Mutating an antibody against CutA

The target is cation tolerance protein CutA from Gammaproteobacteria: MTKAILILCSCPGQIAAEQLAKTLVDSKYAACVTILPTVTSVYRWNDSIETANESLLLIKTNSKHYQALEDTIKQQHPYAIPEIIALPIEHGLASYLSWIEQCTDL

The starting antibody Fv, numbered sequentially along each chain, is: VH: QVQLQESGPGLVAPSQSLSITCTVSGFSLTSYFVNWVRQPPGKGLEWLGMIDHKGFTKYNSALKSRLSISKDNSKSQVFLKMNSLHTDDTARYYCARTEDGKIDYWGQGTTLTVSS VL: DIVLTQSPASLSASVGETVTITCRASGNVFTALAWYQQKQGKSPQLLVYYTSLLADGVPSRFSGSGSGTQYSLKINSLQPDDFGSYYCQHYGSRSSTFGGGTKLEIK

Predicted complex (target, then binder):
Amino acid sequence: MTKAILILCSCPGQIAAEQLAKTLVDSKYAACVTILPTVTSVYRWNDSIETANESLLLIKTNSKHYQALEDTIKQQHPYAIPEIIALPIEHGLASYLSWIEQCTDL
Amino acid sequence: QVQLQESGPGLVAPSQSLSITCTVSGFSLTSYFVNWVRQPPGKGLEWLGMIDHKGFTKYNSALKSRLSISKDNSKSQVFLKMNSLHTDDTARYYCARTEDGKIDYWGQGTTLTVSS
Amino acid sequence: DIVLTQSPASLSASVGETVTITCRASGNVFTALAWYQQKQGKSPQLLVYYTSLLADGVPSRFSGSGSGTQYSLKINSLQPDDFGSYYCQHYGSRSSTFGGGTKLEIK
Repeated sequence: MTKAILILCSCPGQIAAEQLAKTLVDSKYAACVTILPTVTSVYRWNDSIETANESLLLIKTNSKHYQALEDTIKQQHPYAIPEIIALPIEHGLASYLSWIEQCTDL
Repeated sequence: QVQLQESGPGLVAPSQSLSITCTVSGFSLTSYFVNWVRQPPGKGLEWLGMIDHKGFTKYNSALKSRLSISKDNSKSQVFLKMNSLHTDDTARYYCARTEDGKIDYWGQGTTLTVSS
Repeated sequence: DIVLTQSPASLSASVGETVTITCRASGNVFTALAWYQQKQGKSPQLLVYYTSLLADGVPSRFSGSGSGTQYSLKINSLQPDDFGSYYCQHYGSRSSTFGGGTKLEIK
């Protein structure tokens, strides 16, 4: 297990995703944020199956910043309950993992 | 054309309950959020709450115990319910759409007067 | 909940002047802040969102700036149509709030 984590976070659209990504990188809570501009979410609401188009952020950071990153997202995220899910990065290119740590060294 | 239209009772006695309906057109409630905002006569804007595209709600913490927001996606309607009305609840009530983090369209508002 | 304090509460200025309205937040809002104009008897209209992005159709003489807890709206070269009230708003996952408003009167 590395100290790096990948965080999934959905946004309602590209503008919200870009603004959040810039905040996280500028604060050094993330090394890099990749934005998938269009994803389809399928969910149940009020006894119906609904769909929505969203943007998805792939956030690469050091696990030590998870709580500060979560708090930052919650302060600006337009959803009432934003998707914030962390996955451990088991393996990665050593130079890339080192770069993540350097970018997030506060 | 994106439109939001509020419909409410106009006049209500103190201690009663308020129900206001926001009927929307030109967009789907499965893709956008709707906010409720009120403005007492001669005063500023007060955010009441919102419902997101997935049906989750958030509320003004000072009013949370009296508020309920719900929606019917198939009827393109959002509902505001407020209990235990006081004369201080007299205001113009707006519904407003959020797109990508911003309120971009407002209804014209409907006036509620709370008076004995 | 975040509290937004706008200043000044009111101001008067002449056509052609430049004015600045400020909005101070009780906590970091991470640039998730918007500005609205409301003319008397009308619904509010969005001017600026995410601190500095202009809404469609808003003249470039309006500009927003700020970070952390301090934000401002600047109106260059005031026009008669700029008379009205201005509100800041923050939005986040738990709640949203409006500032108390600033009434702009043209001398």

All structures and binding effects here are computed predictions, not measurements.

What happens with heavy-chain F to H at position 56 (CDR-H2) and D to E at 100 (CDR-H3)? Result: predicted affinity rises, making this the current lead. H56 keeps the packing against target I81. E100, like the aspartate, hydrogen-bonds to the backbone of target I15 and A16, and it trades a bond to G13 for packing on P12. A helix begins here, and its exposed backbone amides probably suit a carboxylate.

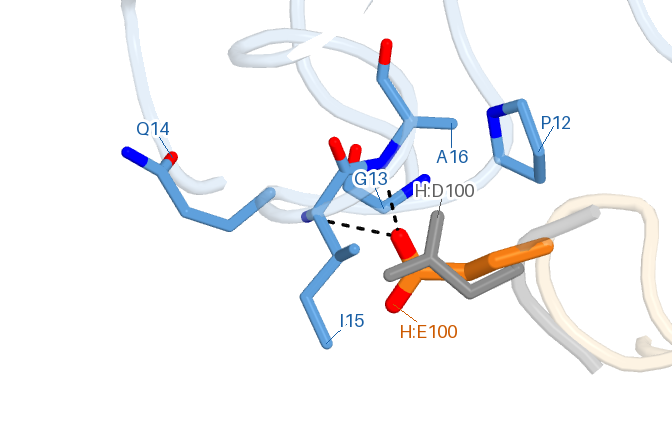
Heavy-chain D to E at 100 beside target P12 to A16, with the old side chain gray, the new orange and the target blue. The close-ups each come from a single predicted structure, whose polar contacts are dashed; the text counts only contacts that most of the models share.

What about T to S at heavy-chain 30 (CDR-H1) with F to Y at light-chain 30 (CDR-L1)? Result: computed binding is about level, so neither is kept. The serine adds hydrogen bonds to target Y43 and T51, while the tyrosine loses the phenylalanine's contact with target T23.

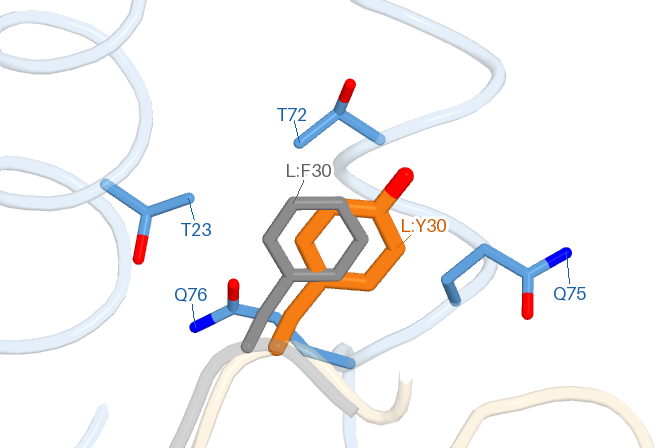
Light-chain F to Y at 30, with target T23, T72, Q75 and Q76.

How does heavy-chain E to F at 100 fare alongside light-chain G to F at 92 and S to D at 93 (CDR-L3)? Result: predicted affinity falls sharply. No reliable complex emerges, so explanations are tentative. Phenylalanine cannot make E100's hydrogen bonds, and the other mutations may crowd the turn where S93 bonds to target K74 and H77.

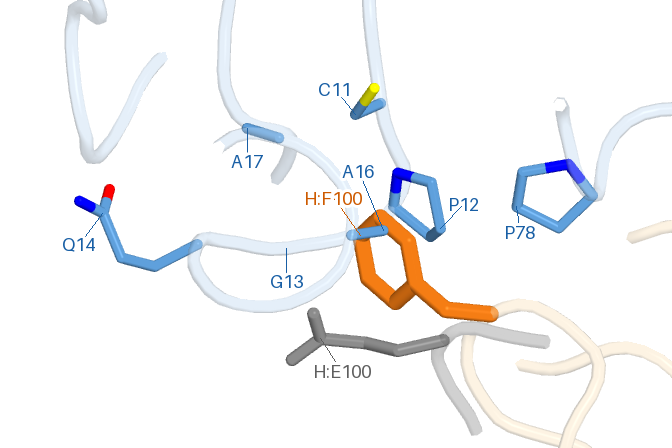
Heavy-chain E to F at 100, overlaid on the earlier pose near target P12, G13 and A16.

What follows from heavy-chain K to A at 58 (CDR-H2), with light-chain F to Y at 30 and Y to F at 91 (CDR-L3)? Result: the trio is predicted to boost binding and becomes the current lead. A58 largely gives up packing on target A80, Y30 keeps the phenylalanine's partners, and position 91 still only grazes target Q75 and Q76. These contacts leave the gain unexplained.

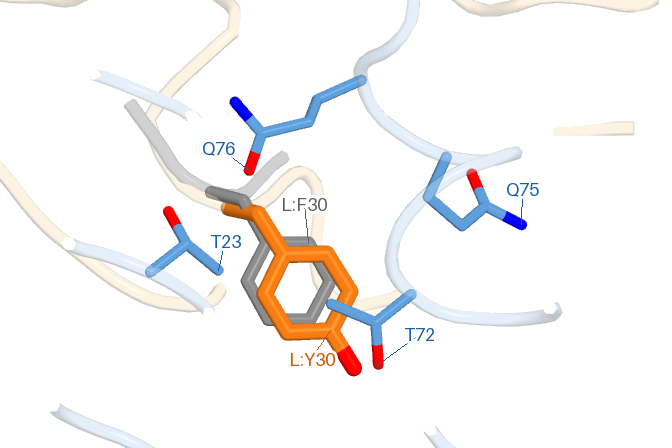
Light-chain F to Y at 30, beside target T23, T72, Q75 and Q76.

Where do heavy-chain D to R at 52 (CDR-H2), G to A at 101 (CDR-H3) and light-chain V to P at 29 (CDR-L1) take us? Result: computed binding goes far down, with no dependable model of the complex. All three original residues only skim the target. Arginine may be too bulky beside target Y79 to I81, or alanine and proline may distort their loops.

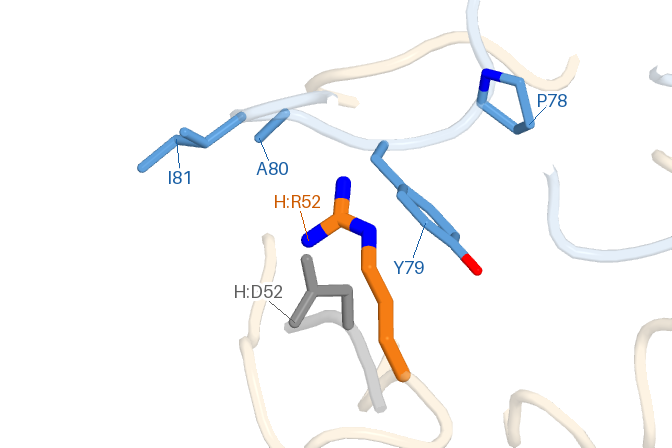
Heavy-chain D to R at 52, with target P78 to I81.

What do light-chain Y to L at framework position 49 and F to W at 91 do? Result: predicted affinity barely moves, and the current lead stays. L49 packs more closely on target I15, while the larger W91 reaches target P78 and hydrogen-bonds to the Q76 backbone. Both seem tolerated, though the added contacts bring no net benefit.

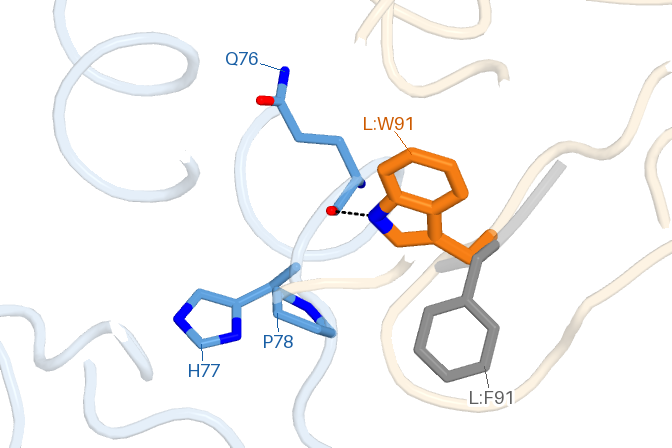
Light-chain F to W at 91, with target Q76, H77 and P78.

How about heavy-chain K to R at 54 (CDR-H2), with light-chain H to N at 90 (CDR-L3) and S to A at 93? Result: predicted affinity is lower. R54 loses the salt bridge to target E54, and N90 the hydrogen bond to target Q75. A93 shifts toward target P78 to A80, abandoning serine's bonds to K74. Any of these polar losses could matter.

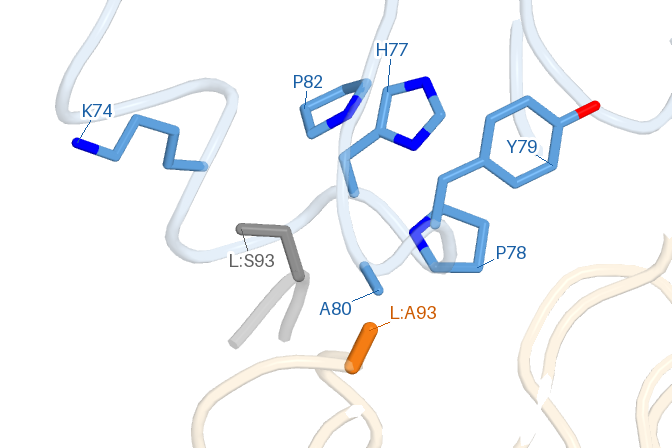
Light-chain S to A at 93, with target K74, H77 to A80 and P82.

What if the heavy chain takes F to L at 33 (CDR-H1), A to Y at 58 and E to L at 100? Result: this variant is predicted to diminish binding greatly. Its placement is uncertain, but it removes both the ring lying on target P78 and Y79 and the carboxylate at the helix start, while adding bulk near target A80.

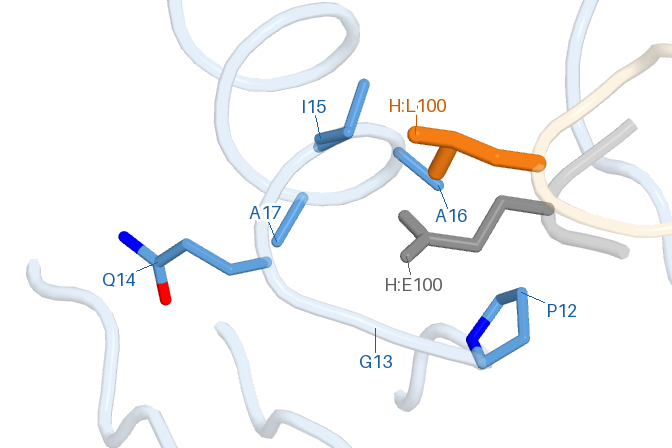
Heavy-chain E to L at 100, overlaid on the earlier pose near target P12 to A17.

And heavy-chain G to A at 55 (CDR-H2) with E to K at 100? Result: predicted affinity falls steeply, and no credible complex forms. Lysine's positive charge should suit the helix start poorly, although losing glycine near target W45 may also hurt. Every variant that drops the acid at 100 has fared similarly, always with other mutations present.

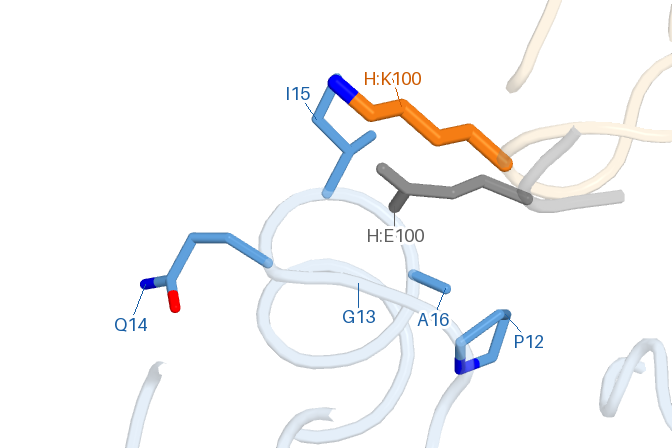
Heavy-chain E to K at 100, overlaid on the earlier pose near target P12 to A16.

What comes of pairing heavy-chain T to S at 30 with light-chain R to E at 94 (CDR-L3)? Result: computed binding goes up, and both join the current lead. Where arginine had no stable partner, E94 forms a salt bridge with target K74, a plausible source of the gain. S30 adds a backbone hydrogen bond to target Y43 and packs on E50, though heavy-chain K54 loses its salt bridge.

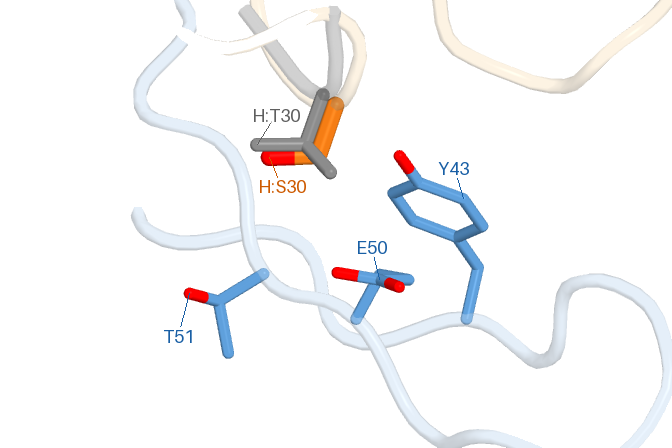
Heavy-chain T to S at 30, with target Y43, E50 and T51.

What about H to L at heavy-chain 53 (CDR-H2) and T to V at light-chain 51 (CDR-L2)? Result: predicted affinity is higher, so the pair is carried forward. L53 retains histidine's backbone bond to target Y43 and its packing on Y79, while light-chain 51 stays out of contact. The benefit may be indirect: heavy-chain K54 regains its salt bridge, and light-chain T31 gains a hydrogen bond to target Q19.

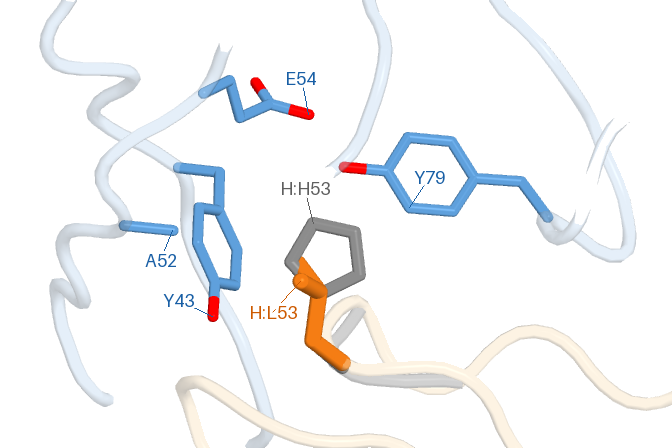
Heavy-chain H to L at 53, with target Y43, A52, E54 and Y79.

How do light-chain L to H at 53 (CDR-L2) and F to L at 91 perform? Result: computed binding goes down markedly. F91 has by now settled against target Q76, H77 and P78, and the smaller leucine hardly reaches that surface. H53 loses a faint contact with target I15, and light-chain T31 no longer bonds to target Q19.

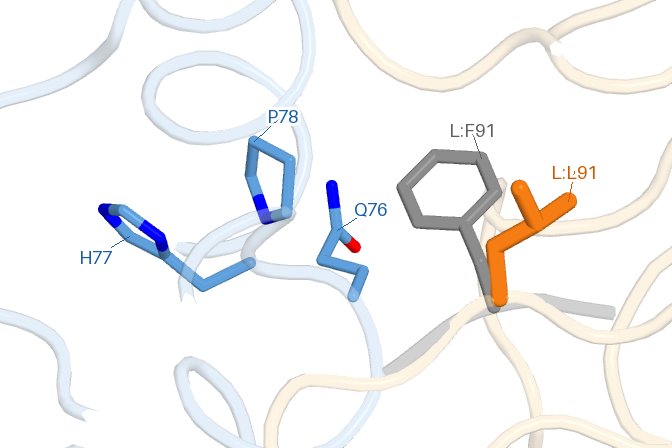
Light-chain F to L at 91, with target Q76, H77 and P78.

What happens with light-chain Y to R at 49 and S to G at 93? Result: predicted affinity is much lower. Arginine scarcely meets the hydrophobic target I15 that tyrosine covered. Glycine keeps the backbone bond to target H77 but loses serine's contacts with K74 and P82, perhaps because the loop becomes looser without that side chain.

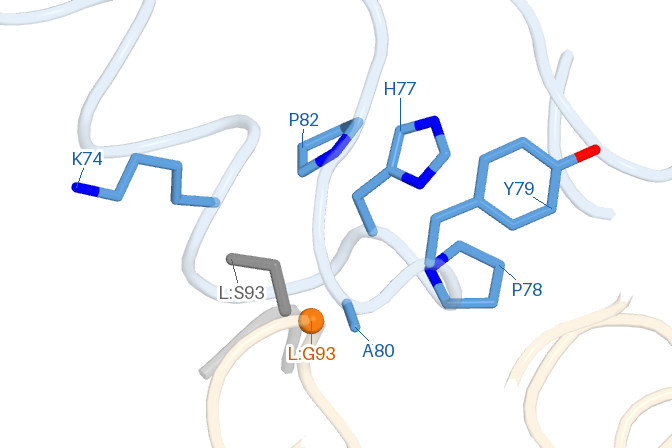
Light-chain S to G at 93, with target K74, H77 to A80 and P82.

And light-chain Y to K at 49 with F to L at 91? Result: the pair is predicted to diminish binding severely. Packing on target I15 and on Q76 to P78 fades. With leucine tolerated at 49 and tryptophan at 91, the pattern suggests a hydrophobic residue for the first and a ring for the second, though neither is tested alone.

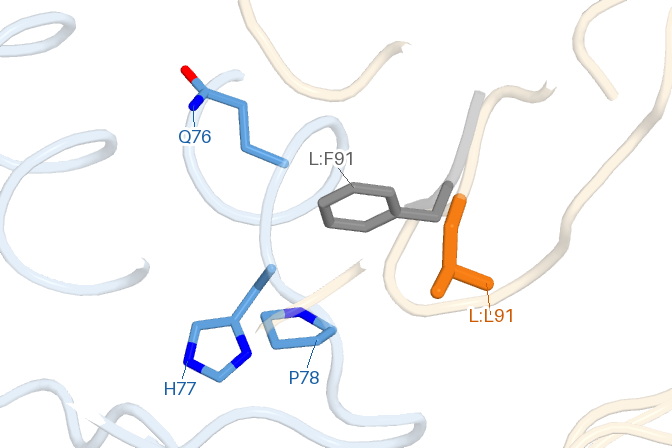
Light-chain F to L at 91, beside target Q76 to P78.

What do heavy-chain E to D at 99 and K to Y at 102, both in CDR-H3, bring? Result: predicted affinity rises, and this variant becomes the current lead. Neither original residue holds a steady target contact, and afterward Y102 merely brushes target I15. Direct contacts explain little; these neighbors may help position heavy-chain E100.

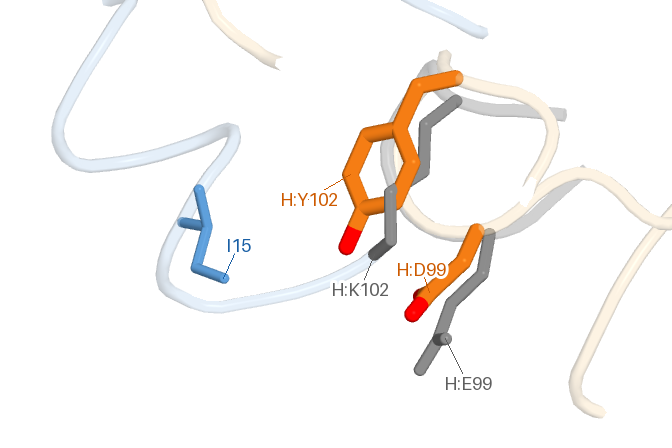
Heavy-chain K to Y at 102 and E to D at 99, with target I15.

What follows from heavy-chain I to V at 51 (CDR-H2) and Y to H at 102, with light-chain N to F at 28 (CDR-L1)? Result: computed binding is essentially unchanged, and none is kept. The heavy-chain positions lose marginal contacts with target W45 and I15, while F28, like asparagine, only grazes target Q75.

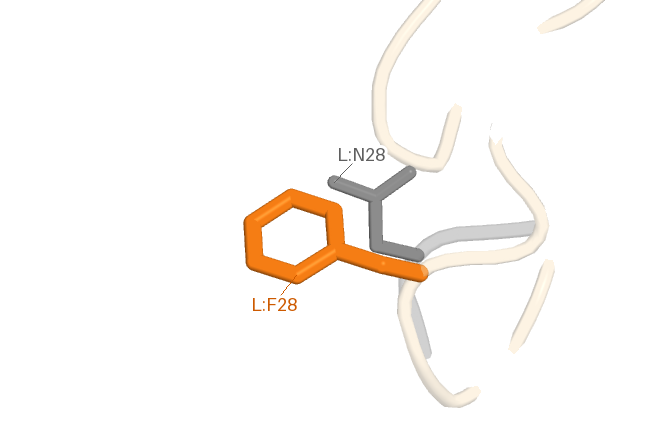
Light-chain N to F at 28, with no target residue near enough to draw.

The best design overall is the lead that gained heavy-chain D99 and Y102, with far higher predicted affinity than the start and a confidently modelled interface: VH: QVQLQESGPGLVAPSQSLSITCTVSGFSLSSYFVNWVRQPPGKGLEWLGMIDLKGHTAYNSALKSRLSISKDNSKSQVFLKMNSLHTDDTARYYCARTDEGYIDYWGQGTTLTVSS VL: DIVLTQSPASLSASVGETVTITCRASGNVYTALAWYQQKQGKSPQLLVYYVSLLADGVPSRFSGSGSGTQYSLKINSLQPDDFGSYYCQHFGSESSTFGGGTKLEIK

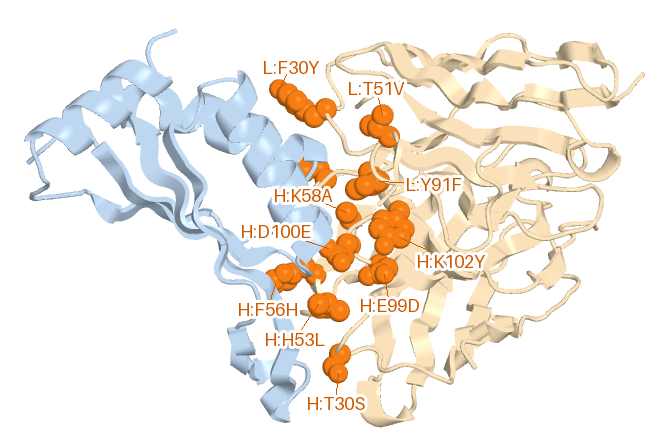
The final complex, with the target pale blue, the antibody pale orange and mutated side chains as orange spheres.

What does CutA want from a binder? On the heavy chain, the predictions favor an acid at 100, bonding to the backbone of target Q14 to A16. They retain F33 on target P78 and Y79, D52 by A80, and K54 opposite E54, with leucine at 53 against target Y79.

On the light chain, they favor aromatics at 30, against target T23, T72 and Q75, and at 91, near Q76 to P78. Hydrophobic residues at 49 and 50 cover target I15. H90 bonds to the target Q75 backbone, while S93 and an acid at 94 engage target K74.

The predictions argue against hydrophobic or positive residues at heavy-chain 100, positive charge at light-chain 49, leucine at light-chain 91 and replacing light-chain S93. Because every variant combines mutations, each preference remains an inference.